Q: The target is a DUF3253 domain-containing protein from Chloroflexota: MPKPRKIRISDEAVFETILQLCAASWPDETVRPEDIAMTLYEPEWQALTKRIRLAVKQLAEAGHVQILRKGKPVSPDDFKGVYRVQLSDSFWHDTSDELITPAE

The starting binder is an antibody Fv: VH: QITLKESGPTLVKPTQTLTLTCTFSGFSLSTGNVVVSWIRQPPGKALEWLASISTKGIATYNPSLKSRLTVTKDTSKNQVVLTMTNMDPVDTATYYCARIVKLYFLYWGQGTLVTVSS VL: DIQMTQSPSSLSTSVGDRVTITCRASQDISNELAWYQQKPGKAPKLLIYDATNLLSGVASRFSGSGSGTDFTFTISSLQPEDVATYFCQQAFRPLATFGQGTKLEIK

Computed backbone of the complex, before any changes:
Amino acid sequence: MPKPRKIRISDEAVFETILQLCAASWPDETVRPEDIAMTLYEPEWQALTKRIRLAVKQLAEAGHVQILRKGKPVSPDDFKGVYRVQLSDSFWHDTSDELITPAE
Amino acid sequence: QITLKESGPTLVKPTQTLTLTCTFSGFSLSTGNVVVSWIRQPPGKALEWLASISTKGIATYNPSLKSRLTVTKDTSKNQVVLTMTNMDPVDTATYYCARIVKLYFLYWGQGTLVTVSS
Amino acid sequence: DIQMTQSPSSLSTSVGDRVTITCRASQDISNELAWYQQKPGKAPKLLIYDATNLLSGVASRFSGSGSGTDFTFTISSLQPEDVATYFCQQAFRPLATFGQGTKLEIK
Repeated sequence: MPKPRKIRISDEAVFETILQLCAASWPDETVRPEDIAMTLYEPEWQALTKRIRLAVKQLAEAGHVQILRKGKPVSPDDFKGVYRVQLSDSFWHDTSDELITPAE
Repeated sequence: QITLKESGPTLVKPTQTLTLTCTFSGFSLSTGNVVVSWIRQPPGKALEWLASISTKGIATYNPSLKSRLTVTKDTSKNQVVLTMTNMDPVDTATYYCARIVKLYFLYWGQGTLVTVSS
Repeated sequence: DIQMTQSPSSLSTSVGDRVTITCRASQDISNELAWYQQKPGKAPKLLIYDATNLLSGVASRFSGSGSGTDFTFTISSLQPEDVATYFCQQAFRPLATFGQGTKLEIK
């Protein structure tokens, strides 16, 4: 009856989980920080709340997600209280100029 | 030179699962921000976007078909794989893979016709 | 979903004629619209992006105009090799949607 080994949660795993959950709820639903936390570490998910907020802020600054309060987009520099996360349309924007000069 | 090519069965029976592979060259899904999509076209009808997958392995699906679709990537083989469950005769279409640039479909495979029939 | 409606569904004209095809979006999509050419048995080919910009290598007789909800695709002087189906696509949202197409023939 060996117990599963606990796995240290990396920052990469946090970012990936945020993006995967946002993609799964796209386009019509949003993701709660609690859902992200429970997916990463269900036994004591409340301990991840602050770490998830910081990761969400970083992803929003990078244009990958959008932070919502009461259904409205808010700045990643100042969001307090209850929030939701949604995949940003700019997540899919290739920064390449290939349309101007298509690759061979 | 960027190329994409679809491969898989051309005839599938109703209720079966379709698996199609997109093999590409001239770009990689290991670095950058590259997106490959699956699009289908029933004979004589409009194109319908099915799914997209990014370099990061993040996939999104057409909401009307989401429960039936899975897209995965195999970066080492330069492949993207589409799985569509519970096929029906209305799913008869030419299936394309394509590379997105700024949400436009710039590079297309030749397409493969999949017929769903008893 | 953003619906794209094309008009006409088919068109038969003569070599040298001016061809006009329209596309209407169900909501404002700014200028984020593409036009594709598709010949029978072939994959679509992107001709125009951002409503008006010709992709490199596309003949200058093709042009696009419009913004918001109403868009127009024009062939200034129809050539025999232009026989194809033409359709629009909105690139405003990642959930890509396409017009039903306009089949162009030479009489």

How does it sit on the target?

A: Every structure and effect described here is computed rather than measured. Numbering runs sequentially along each chain; binder residues are marked HC (heavy) or LC (light), and unmarked residues are the target's.

HC I58 and HC T60, in CDR-H2, cover a largely hydrophobic patch including L19, A23, W26, F91 and W92. In CDR-L3, LC R93 forms a salt bridge with D89, while CDR-H3 lies along the target's tail around L99.

Q: What happens with HC L103Y and LC P94A together?

A: Predicted binding is greatly reduced. Originally HC L103 rests on H93, and LC P94 on D89 and W92, but the mutant cannot be placed reliably. Tyrosine adds bulk and losing proline may loosen a loop, though neither mutation can be singled out.

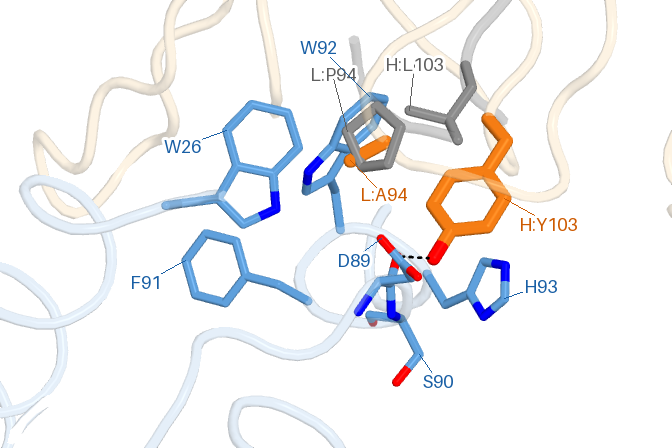
HC L103Y and LC P94A near target D89, W92 and H93, with old side chains gray, new ones orange and target residues blue. Throughout, dashed lines are the polar contacts of just the one model drawn; some don't hold up in repeat predictions, and the text doesn't count them.

Q: And HC Y61Q with HC V101L?

A: Predicted binding is essentially unchanged. HC position 61 only grazes W26 either way. The leucine keeps L99 and trades E98 for I100, while CDR-L2 gains backbone hydrogen bonds to the tail and loses packing on P102.

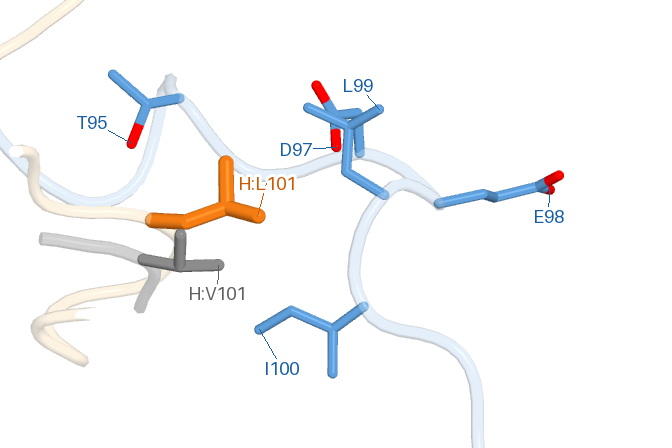
HC V101L beside target E98, L99 and I100.

Q: What about HC I58Y with HC L106H?

A: This mutant is predicted to bind far worse. HC I58 had fitted against L19, Q20 and F91, and HC L106 against E98, L99 and P102. No dependable pose remains, so either more polar ring could be responsible.

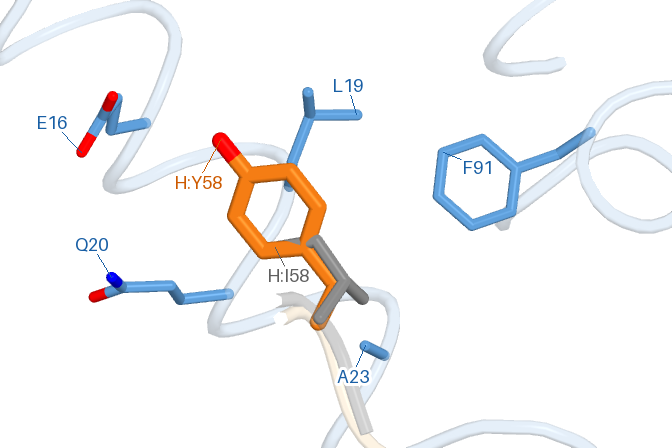
HC I58Y beside target L19, Q20 and F91.

Q: How do HC N33H and HC V101K fare?

A: Predicted affinity stays about level. The histidine retains a hydrogen bond to the H93 backbone and adds one to that of F91. The lysine forms a salt bridge with D94, but HC R99 loses its own with E98, perhaps offsetting the gains.

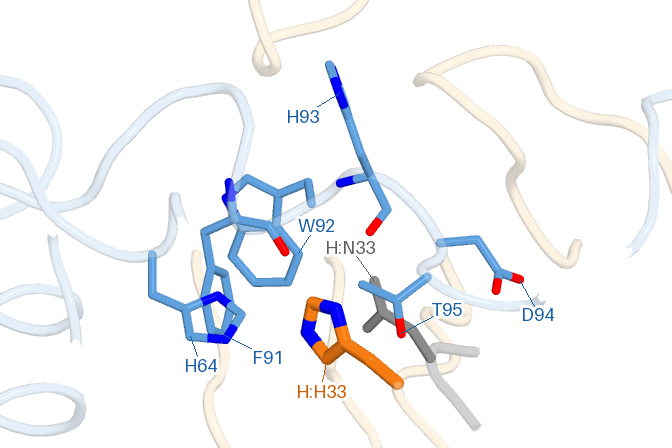
HC N33H near target F91, H93 and T95.

Q: What does HC V101I do?

A: It has little effect on predicted binding. The slightly larger side chain moves from E98 and L99 to D94 and I100, suggesting an adaptable tail rather than a snug pocket.

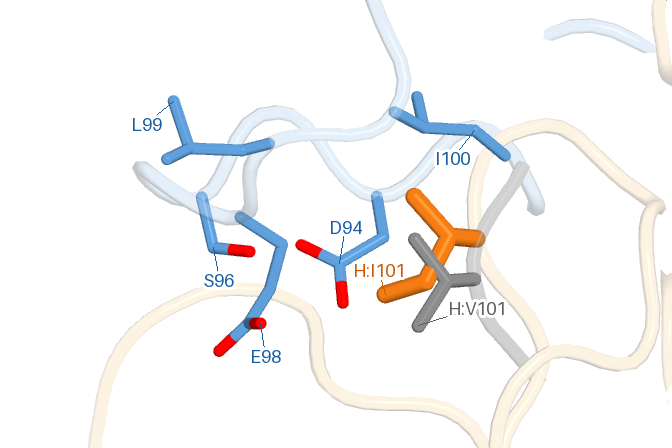
HC V101I among target D94, E98, L99 and I100.

Q: And LC R93N?

A: It is predicted to impair binding. The short, neutral asparagine gives up the D89 salt bridge and finds no lasting partner, and HC L103 slips off H93. The charge pair probably helps anchor CDR-L3.

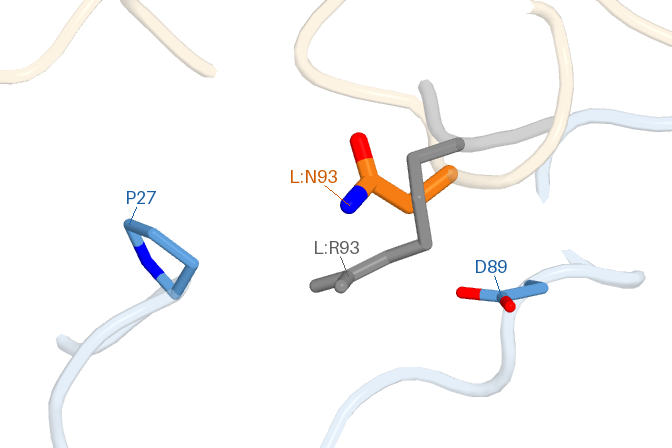
LC R93N with target P27 and D89.

Q: What about HC I58F?

A: Predicted affinity is far lower. Isoleucine's packing against L19, Q20 and F91 gives way to an uncertain pose. This mutation alone is enough, so hydrophobicity seems insufficient here: a broad ring may not fit between the helices.

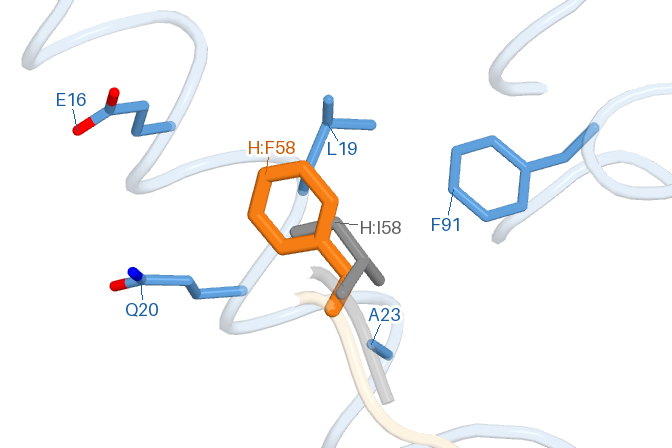
HC I58F near target L19, Q20 and F91.

Q: How does HC S52Y fare?

A: It is predicted to improve binding, and this mutant replaces the start as the best design so far. Both residues touch W92, but tyrosine plausibly covers more of the indole. HC P63 also gains W26, while HC N33 loses its hydrogen bond to H93.

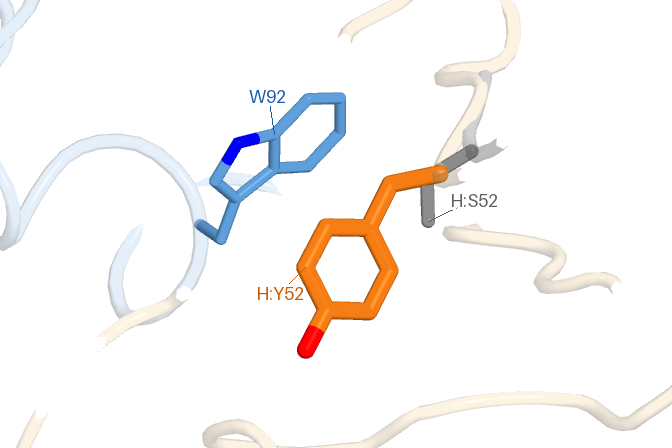
HC S52Y beside target W92.

Q: On that background, what about HC I58R with LC P94T?

A: Predicted binding drops sharply. The old residues lay against L19, Q20 and F91, and against D89 and W92, respectively; the mutant has no trustworthy pose. Burying arginine's charge could be costly, although the threonine may contribute.

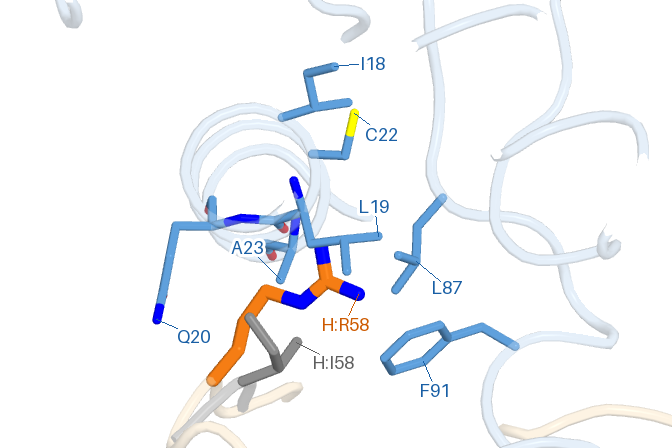
HC I58R laid onto the earlier design's pose, near target L19, Q20 and F91.

Q: And HC V101I with LC L55Q?

A: The pair is predicted to bind about as well as the best design so far. HC position 101 keeps E98 and exchanges I100 for S96 and L99, while LC position 55 merely brushes the tail before and after.

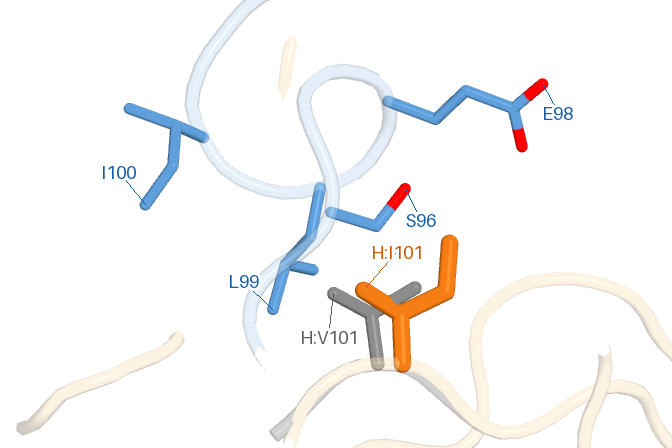
HC V101I with target S96, E98, L99 and I100.

Q: What does HC R99K do?

A: Predicted binding is improved, and the mutation is carried forward. Arginine's salt bridge with E98 disappears and lysine makes no stable contact, so direct contacts don't explain the gain. HC N33 picks up hydrogen bonds with S96, hinting at an indirect effect.

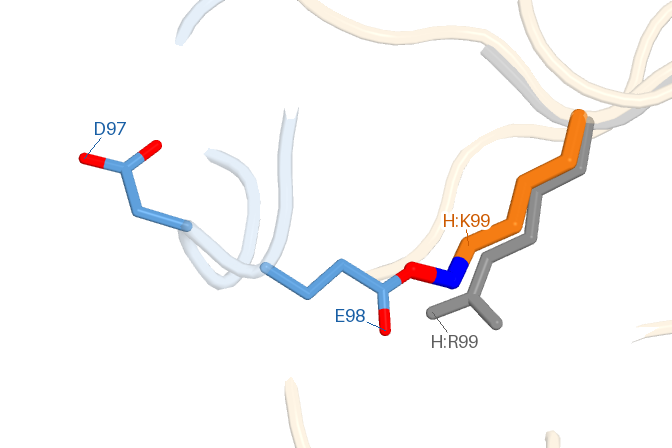
HC R99K near target D97 and E98.

Q: What about HC T60I with LC P94A?

A: Predicted affinity is higher, so both join the best design so far. Isoleucine meets the same A23, W26 and W92 as threonine, without a hydroxyl, which may suit that nonpolar surface. The alanine gives up W92 but hydrogen-bonds to D89 through its backbone, which now has the NH that proline lacks. HC N33 lets go of S96. Either mutation, or both, could supply the benefit.

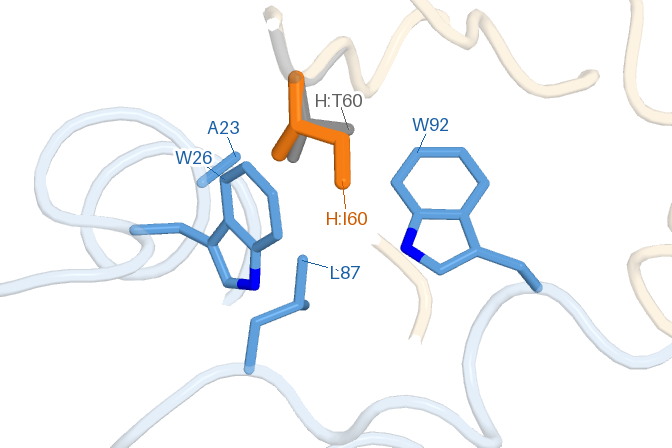
HC T60I among target A23, W26, L87 and W92.

Q: And LC L55Q by itself?

A: Predicted binding hardly moves. Leucine lay against I100, whereas glutamine only skims the tail, and HC Y107 gains a hydrogen bond to E98. The leucine contact appears dispensable.

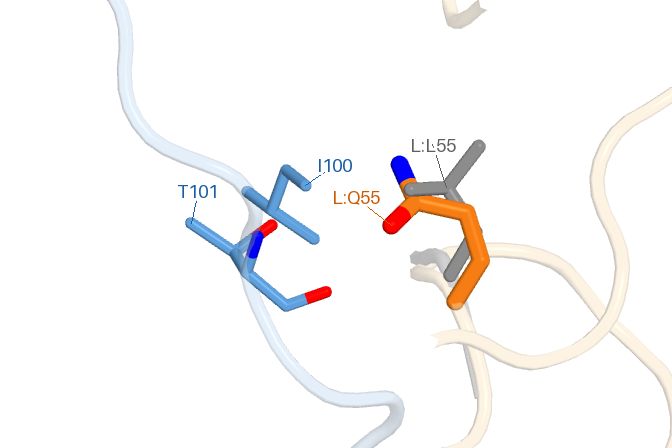
LC L55Q beside target I100 and T101.

Q: How about HC A59M with LC Y49N?

A: Predicted affinity is much the same. HC position 59 scarcely reaches the target with either side chain, and the asparagine meets I100 as the tyrosine did.

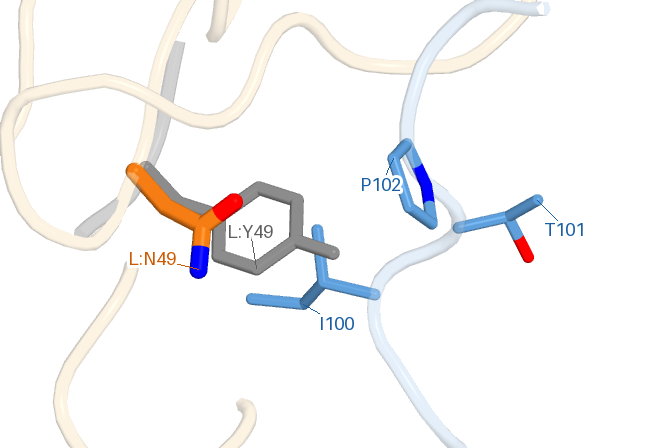
LC Y49N near target I100, T101 and P102.

Q: What happens with HC I60F?

A: It is predicted to impair binding severely. The ring keeps A23, W26 and W92 and adds L87 and F91, but HC I58 loses F91, and both HC P63 and HC K66 lose W26. Phenylalanine seems to overfill the site at its neighbours' expense.

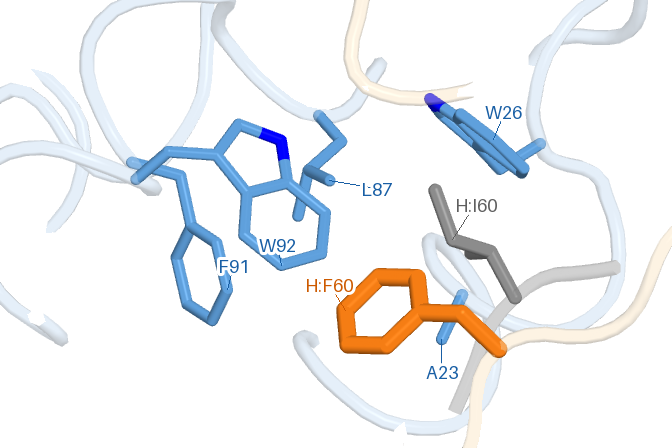
HC I60F among target A23, W26, L87, F91 and W92.

Q: And LC Y49E?

A: There is no appreciable change in predicted binding. Glutamate loses tyrosine's contact with I100, HC Y104 also leaves I100, and the pose shifts. That stretch of tail apparently contributes little.

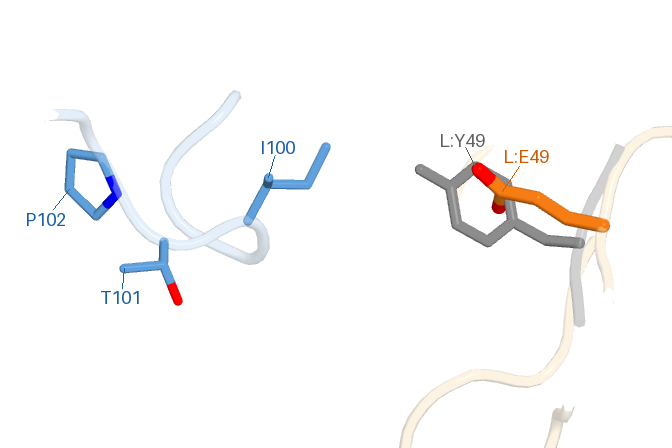
LC Y49E with target I100, T101 and P102.

Q: What about HC N33G with HC Y52S?

A: This mutant is predicted to bind worse. Glycine forfeits the hydrogen bond to the H93 backbone; serine still touches W92, but HC P63 loses W26. That fits tyrosine's earlier benefit, though the glycine may share responsibility.

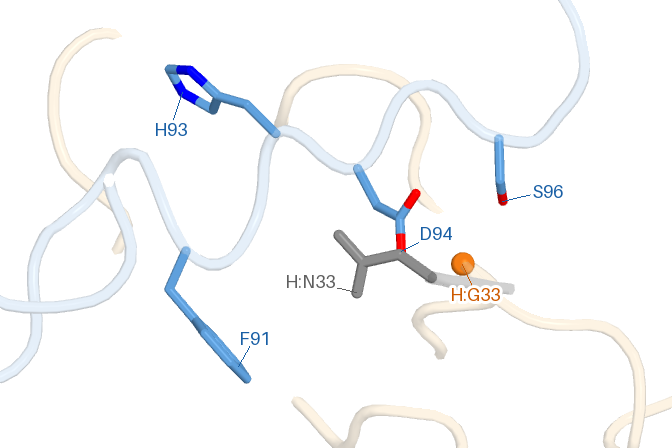
HC N33G near target F91, H93 and D94.

Q: How does LC L54F fare?

A: Predicted binding is effectively unchanged. Leucine had only a glancing contact with P102, and phenylalanine has no consistent partner, so its extra surface probably goes unused.

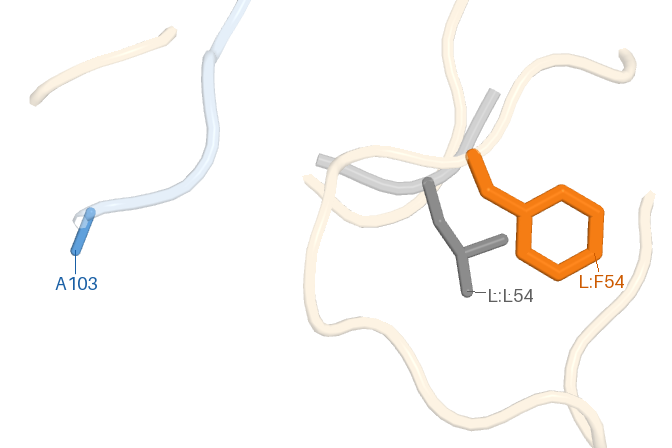
LC L54F with target A103.

Q: Which design comes out best overall?

A: The one carrying HC S52Y, HC T60I, HC R99K and LC P94A: VH: QITLKESGPTLVKPTQTLTLTCTFSGFSLSTGNVVVSWIRQPPGKALEWLAYISTKGIAIYNPSLKSRLTVTKDTSKNQVVLTMTNMDPVDTATYYCAKIVKLYFLYWGQGTLVTVSS VL: DIQMTQSPSSLSTSVGDRVTITCRASQDISNELAWYQQKPGKAPKLLIYDATNLLSGVASRFSGSGSGTDFTFTISSLQPEDVATYFCQQAFRALATFGQGTKLEIK

It is predicted to bind far better than the start, with a confidently modelled interface.

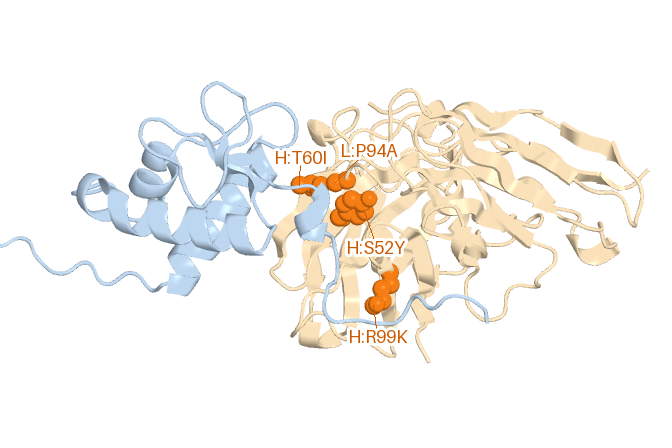
The whole final complex, with the target pale blue, the binder pale orange and side chains that differ from the start as orange spheres.

Q: What does this target want from a binder?

A: The predictions favor closely fitted hydrophobic packing on the patch formed by L19, A23, W26, F91 and W92. That means tyrosine at HC 52 against W92 and branched aliphatic side chains at HC 58 and HC 60. Nearby, they favor arginine at LC 93 to pair with D89 and alanine at LC 94, though that alanine and HC I60 are supported only as a pair. Lysine is preferred to arginine at HC 99, for unclear reasons.

They argue against aromatic rings at HC 58 or HC 60, and against removing the D89 salt bridge. Mutations at HC 101, LC 49, LC 54 and LC 55 rearrange contacts along the tail with little predicted effect, so fit at the hydrophobic patch appears to matter more than additional contacts.